The target is a DUF3019 domain-containing protein from an unclassified Pseudoalteromonas, and the binder is a nanobody.

Target sequence: MTKIMKIKKINNKNIITSLIAMVILFSTKLYAEPNEAILTLEVDPEQCVSIVQGDDCYVDVKISWLSKKSHDYCLFTSQQSKPLQCWNNLAQGQLTKEFVSNENITFYLKRNPSKKIVAEEVLEMAWVYKNNGRSHASWRMF

Starting nanobody sequence, numbered sequentially along the chain: EVQLVESGGGVVQPGGSLRLSCVASRITVSDNVMAWYRQTPGNQRDWLATIVSDDHIIYADSVKGRFTVSRDNAKNTVYLQMNSLRPEDTALYYCRDKDNKYWGQGTLVTVSS

Here is the predicted structure of the unmutated complex.
């Protein structure tokens, strides 16, 4: 009398577990592809502090950027049309430069050839004392 | 040498509107970073707005939502549209070419009843 054991049947629980594992692997593979976006543009320091409002502030600024893909990038400021620096086929870059300003400076990164602005940060001008002007200043420019 | 000529200033009541024009010569406004400033007596010039490119314009918080910068490249002209004007907007308004660090002569805006 040959006894066919149910143990030789494919266990539905093992098949379901194997299918779930396969689905999880496919789902993980689908979610593993990262978004194509610039990761960071950092401006250090983020503020330049002068004593009196409206005075020129002097600061050494480190600007650094990081992206997920290598592209051609140029770094610009709101102070001029010419870029501060360009990088060819890179995924990161850094520049240290002294700035002198009494107004906020916006830094922005363009990706070539599209010239799309992909990141933006601000160096903020701050002060300890407001310029009162002592101003009764009845001095008129007009 | 760069020349910038502002116009469109005048006297307007509070809540009114004005459009200022800055006509440039010896530069192309689309190739330069252009900006608007204003100055009151006894104070330094206040930055208002910068046009970096056709689709990138930066505003000071004090005028954001009330002032709009645009340009007409065919006329080599930058505009400042000023809406909802207030007495504290009374000033001499300047256009600047930031690349060449040149100022215009200014146009006077007076906001009073």
């Amino acid at each position: 009398m040959t006894k066919i054991m149910k143990i030789k049947k494919i266990n539905n629980k093992n098949i379901i577990t194997s299918l779930i594992a396969m689905v999880i692997l496919f789902s993980t593979k689908l979610y593993a592809e990262p978004n194509e976006a610039i990761l960071t543009l950092e401006v250090d320091p983020e503020q330049c502090v002068s004593i009196v409002q409206g005075d020129d502030c002097y600061v050494d600024v480190k600007i650094s950027w990081l992206s997920k893909k290598s592209h051609d990038y140029c770094l610009f400021t709101s102070q001029q049309s010419k870029p501060l620096q360009c990088w060819n086929n890179l995924a990161q870059g850094q520049l240290t430069k002294e700035f002198v300003s009494n107004e906020n400076i916006t830094f922005y990164l363009k990706r070539n050839p599209s010239k799309k602005i992909v990141a933006e940060e601000v160096l903020e001008m701050a002060w300890v004392y407001k310029n009162n002007g002592r101003s009764h200043a009845s001095w008129r420019m007009f | 040498e760069v020349q910038l000529v502002e116009s469109g200033g005048g006297v307007v009541q509070p809540g009114g509107s004005l459009r200022l024009s800055c006509v440039a010569s010896r530069i192309t406004v689309s190739d330069n970073v252009m900006a608007w400033y204003r100055q009151t007596p006894g104070n330094q010039r206040d930055w208002l707005a910068t046009i970096v490119s056709d689709d990138h314009i930066i505003y000071a918080d004090s005028v954001k939502g009330r002032f709009t910068v645009s340009r007409d490249n065919a006329k080599n002209t930058v505009y400042l549209q000023m809406n909802s004007l207030r007495p504290e907007d009374t000033a001499l308004y300047y256009c600047r070419d930031k690349d060449n660090k040149y100022w215009g002569q200014g146009t006077l805006v007076t906001v009073s009843s």

Structures and the direction of every binding change are computational predictions, and none has been confirmed by measurement.

The starting nanobody serves as the first reference. The first design carries arginine in place of Asn32, in the first binding loop (CDR1), and asparagine in place of His56, in the second (CDR2). It ranks far lower than the reference, which stays as it is. In the reference, Asn32 makes only a slight contact with the target's Ser81, while His56 packs against the target's Tyr108 and Ile117 and hydrogen-bonds to its Glu120. The model does not place either new side chain with confidence. Asparagine is smaller than histidine and has no aromatic ring, so it probably packs less well here, but the two replacements are not separated.

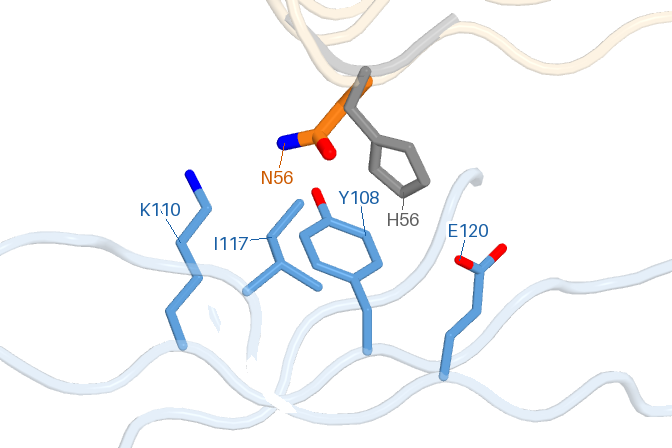
Asparagine in place of His56, laid onto the earlier design's pose, with the old side chain in gray, the new one in orange and the target's Tyr108, Lys110, Ile117 and Glu120 in blue. Dashes in these pictures mark polar contacts in a single prediction; the text counts only contacts that most of the models share.

The next design has glycine in place of Asn32 and glutamate in place of Val52, a CDR2 residue. It is predicted to bind far worse, and the reference is unchanged. Val52 packs on the target's Tyr108 in the reference; neither replacement is given a dependable position. A negative charge is probably a poor substitute for a nonpolar side chain against that tyrosine. Glycine also removes the whole Asn32 side chain, and how much each change contributes is unknown.

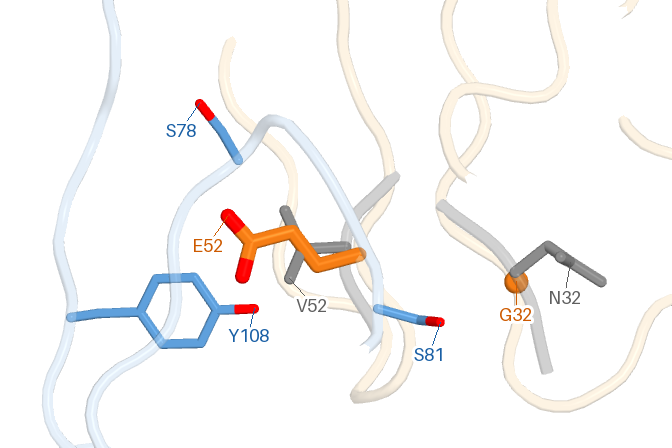
Glutamate in place of Val52 and glycine in place of Asn32, laid onto the earlier design's pose, with the target's Ser78, Ser81 and Tyr108.

A single replacement follows: tryptophan in place of Asp54, also in CDR2. Predicted binding is essentially unchanged, and the reference is kept. Asp54 has no steady contact with the target, and neither does the tryptophan. A large aromatic side chain can offer a broad packing surface, but here it finds nothing to pack against, which is consistent with the flat result.

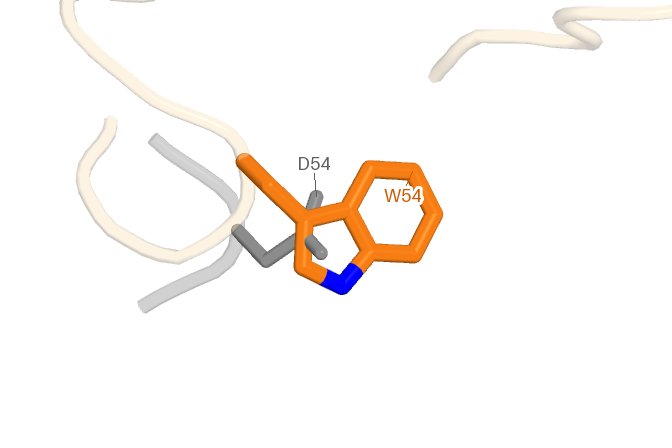
Tryptophan in place of Asp54, where no target residue is close enough to be drawn.

Serine in place of Asn32 and valine in place of Ile58 make up the next design. Its predicted binding is far weaker, so the reference stands. Ile58, in CDR2, packs on the target's Thr106. Valine is also nonpolar but slightly smaller, and probably fills the space less well. That seems a modest loss beside so large a drop, and no confident placement of either new residue is available to explain the rest. The change at Asn32 may contribute.

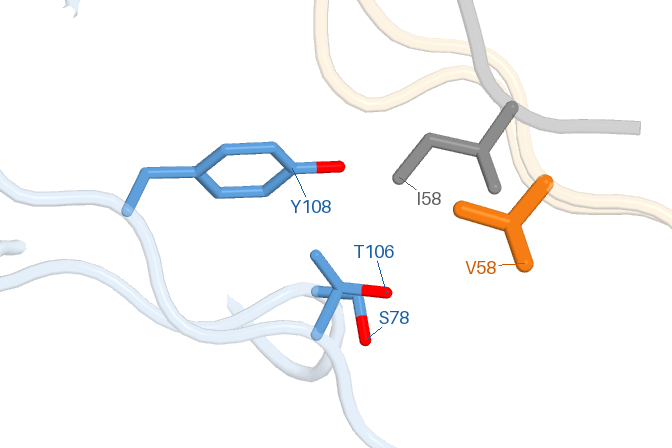
Valine in place of Ile58, with the target's Ser78, Thr106 and Tyr108.

The next design brings asparagine in place of Val52 together with tryptophan in place of Ile58. It ranks higher and becomes the new reference. Where Val52 packed on the target's Tyr108, Asn52 now hydrogen-bonds to it. Trp58 keeps the packing on Thr106, extends it to Tyr108 and adds a hydrogen bond to Glu120. Nearby, the binder's Asp54 gains a salt bridge with the target's Lys110, while His56 loses its packing on Tyr108. Tryptophan is large and aromatic yet can still hydrogen-bond, which probably suits this mixed surface. The pair is predicted to strengthen binding as a pair; neither member is isolated.

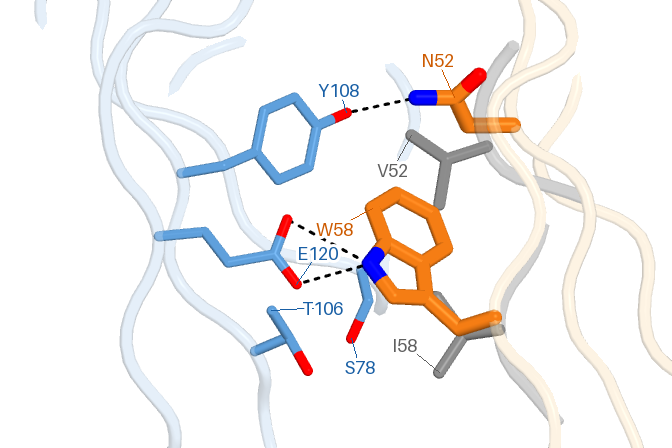
Tryptophan in place of Ile58 and asparagine in place of Val52, with the target's Ser78, Thr106, Tyr108 and Glu120.

From this reference, the next design takes aspartate in place of Ser53, in CDR2, and isoleucine in place of Trp58. It is predicted to bind far worse and is not carried forward. Ser53 has no steady target contact, and Asp53 touches Ser81 only slightly. Ile58 still packs on the target's Thr106 and Tyr108, but the hydrogen bond to Glu120 is gone. Isoleucine's side chain cannot form one, so this loss probably matters, though the added negative charge at position 53 may also play a part.

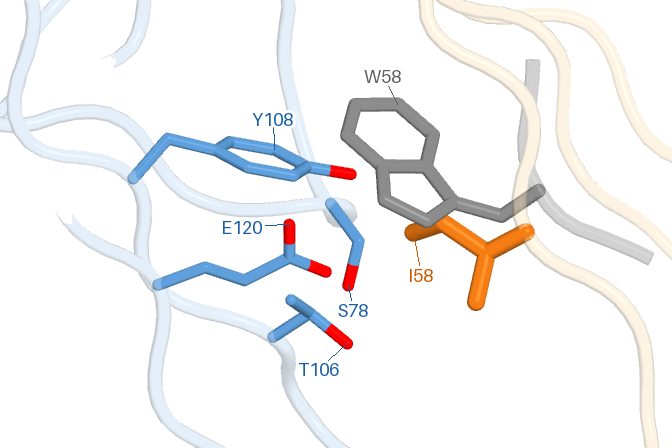
Isoleucine in place of Trp58, with the target's Ser78, Thr106, Tyr108 and Glu120.

Valine in place of Asp54 is now joined by tyrosine in place of Asp99, in the third binding loop (CDR3). The design ranks far lower, and the reference remains. Asp54 holds its salt bridge with the target's Lys110. Asp99 packs on Gln80 and Ser81 and hydrogen-bonds to Ser81, both to its side chain and to its backbone. Neither new residue has a reliable modelled position. Both replacements remove a negative charge, and valine cannot keep the salt bridge; either change could account for the predicted loss.

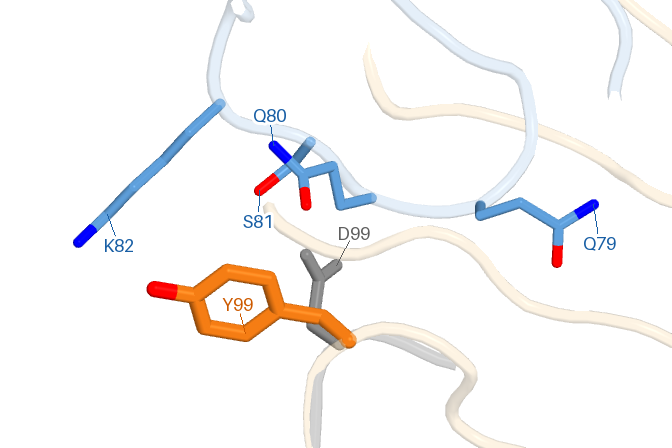
Tyrosine in place of Asp99, laid onto the earlier design's pose, with the target's Gln79, Gln80, Ser81 and Lys82.

The next design pairs glycine in place of Asn32 with serine in place of Arg96, in CDR3. Predicted binding is much weaker, and the reference does not change. Arg96 lies near the target's Glu103 but makes only slight contact with it; Asn32 has a similarly slight contact with Ser81. Serine removes a positive charge close to an acidic residue, a plausible cost. The modelled contacts are too small to explain the size of the fall, and the new side chains are not confidently placed.

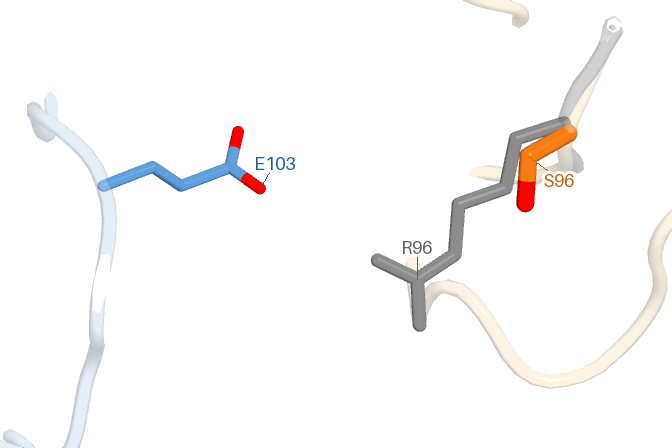
Serine in place of Arg96, laid onto the earlier design's pose, with the target's Glu103.

Tryptophan in place of Asp54 appears here as the only replacement, this time beside Asn52 and Trp58. The design ranks higher and becomes the reference. Asp54 gives up its salt bridge with the target's Lys110, and Trp54 packs on Phe76, Tyr108 and Lys110 instead. Elsewhere, the framework residue Gln44 gains a hydrogen bond to the backbone of the target's Gln53. Broad aromatic packing probably outweighs the lost charge pairing. In the starting nanobody the same replacement reached no target residue and changed little, so its predicted value depends on its surroundings.

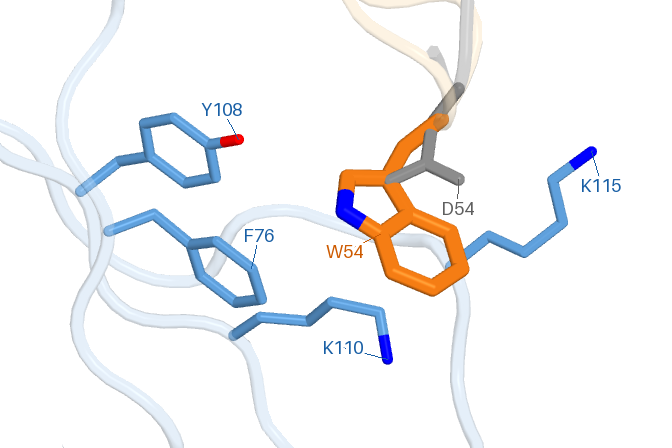
Tryptophan in place of Asp54, with the target's Phe76, Tyr108, Lys110 and Lys115.

In the next design, alanine stands in place of Val33, in CDR1, and serine in place of Thr50, in CDR2. It is predicted to bind far worse, leaving the reference as it was. Val33 packs on the target's Gln80 and Ser81, whereas Thr50 touches Ser78 only slightly. Both replacements are smaller, so lost packing is a likely reason, with Val33 having more contact to lose. The design does not show which replacement matters more, and neither is placed with confidence.

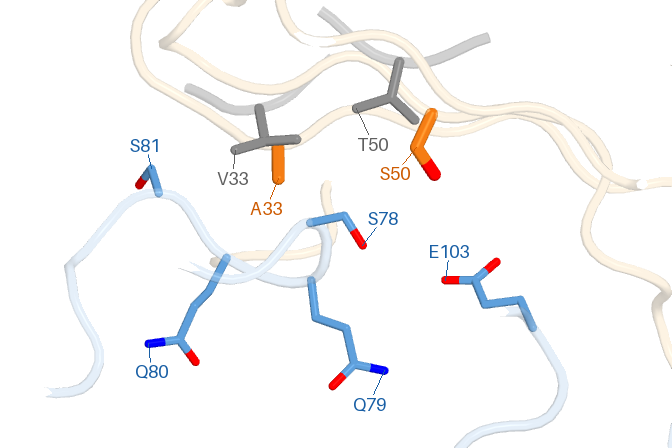
Alanine in place of Val33 and serine in place of Thr50, with the target's Ser78, Gln79, Gln80, Ser81 and Glu103.

Glutamate in place of Asp99 is the sole replacement in the next design. Predicted binding is far weaker, and the reference is retained. Asp99 packs on the target's Gln80 and Ser81 and makes its two hydrogen bonds to Ser81; for Glu99 the model offers no dependable pose. The negative charge is the same, but glutamate is longer. Because nothing else changes, the result suggests that charge alone is not enough here and that the shorter acid fits better.

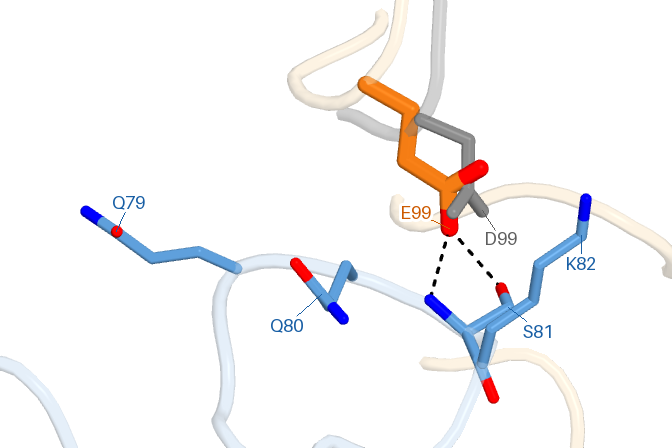
Glutamate in place of Asp99, with the target's Gln79, Gln80, Ser81 and Lys82.

The same kind of exchange in CDR1, glutamate in place of Asp31, gives the next design. It ranks about level with the reference, which is kept. Asp31 makes only a slight contact with the target's Ser81, and Glu31 does the same. With the charge preserved and so little contact at stake, the extra length probably has little effect.

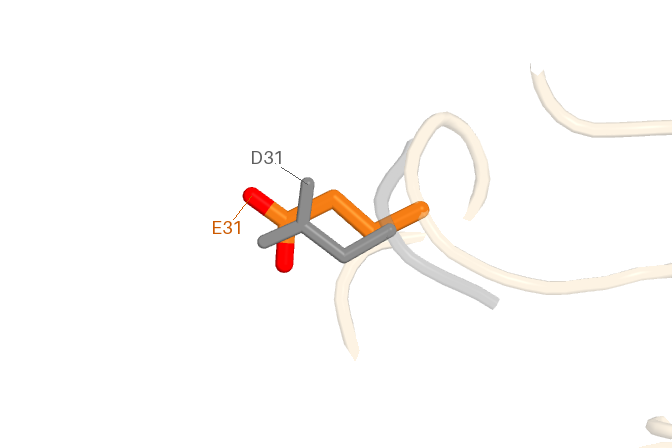
Glutamate in place of Asp31, where no target residue is close enough to be drawn.

Asparagine in place of Asp31 and tyrosine in place of Asp99 come together in the next design. It ranks far lower and is not carried forward. Asp31 has little contact to lose, while Asp99 has its packing on Gln80 and Ser81 and both hydrogen bonds to Ser81. Tyrosine is bulkier and uncharged, so it probably cannot fill the same role. The replacement at Asp31 also removes a charge, and its share is unresolved, as both new side chains lack a confident position.

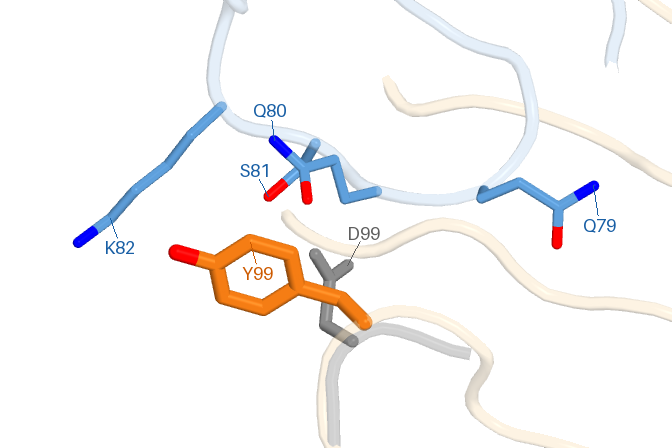
Tyrosine in place of Asp99, laid onto the earlier design's pose, with the target's Gln79, Gln80, Ser81 and Lys82.

The next design has glutamate in place of Ser30, in CDR1, and threonine in place of Ser53. It is predicted to bind better and becomes the reference. Neither serine has a steady target contact. Glu30 has none either, and Thr53 touches the target's Ser81 only slightly. Threonine's small extra bulk may help, but the contacts do not really explain the gain or divide it between the two.

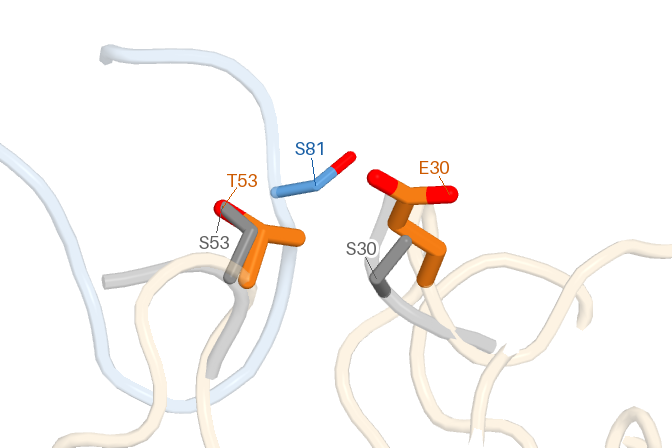
Threonine in place of Ser53 and glutamate in place of Ser30, with the target's Ser81.

Histidine in place of Asn32 is tested alone. Predicted binding is far weaker, and the reference stays. Asn32 has no steady target contact in this reference, and His32 is not placed reliably. Target contacts therefore do not explain the drop. Asn32 may instead support the shape of the binder's own loop, though this remains a guess.

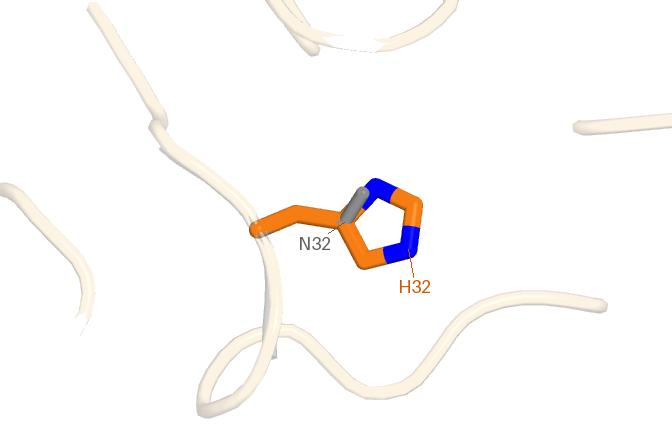
Histidine in place of Asn32, laid onto the earlier design's pose, where no target residue is close enough to be drawn.

The best design overall is therefore the one with Glu30 and Thr53, which also carries Asn52, Trp54 and Trp58. It ranks far higher than the starting nanobody.

Final nanobody sequence: EVQLVESGGGVVQPGGSLRLSCVASRITVEDNVMAWYRQTPGNQRDWLATINTWDHIWYADSVKGRFTVSRDNAKNTVYLQMNSLRPEDTALYYCRDKDNKYWGQGTLVTVSS

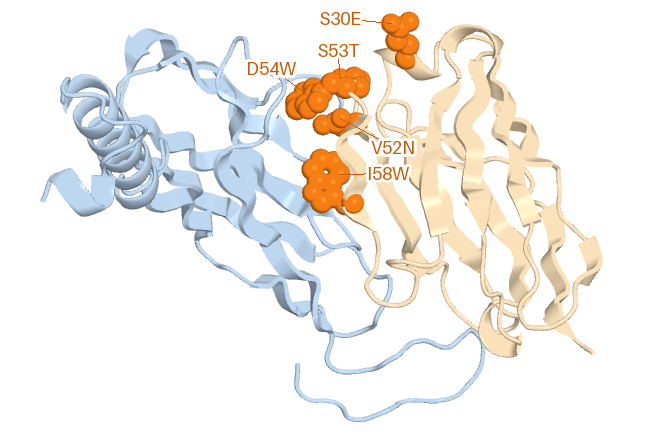
The whole final complex, with the target in pale blue, the binder in pale orange and the side chains that differ from the start as orange spheres.

The predictions favor a binder that meets this target with two kinds of contact. In CDR2, large aromatic side chains suit the surface around Phe76, Tyr108, Lys110, Lys115 and Ile117. Trp54 and Trp58 pack there in the final model, Trp58 also hydrogen-bonds to Glu120, and Asn52 hydrogen-bonds to Tyr108. Trp54 is predicted to help only once Asn52 and Trp58 are present. His56 still packs on Ile117 and is best kept, although its replacement was tried only alongside a change at Asn32.

In CDR3, position 99 favors aspartate: a short, negatively charged side chain that meets Gln80 and Ser81. Glutamate alone is predicted to weaken binding greatly, and both designs with tyrosine there also rank far lower. Positive charge suits the area near Glu103, where Arg96 and Lys98 form salt bridges in the final model; losing Arg96 is a predicted risk, but not an isolated one. Val33 likewise appears worth keeping for its packing on Gln80 and Ser81.

Asn32 is best left alone even without a steady target contact, since histidine by itself is predicted to be very costly. Asp31 tolerates glutamate. The predictions also advise against glutamate at position 52 and a return to isoleucine at position 58, with the caution that each was tried only in combination.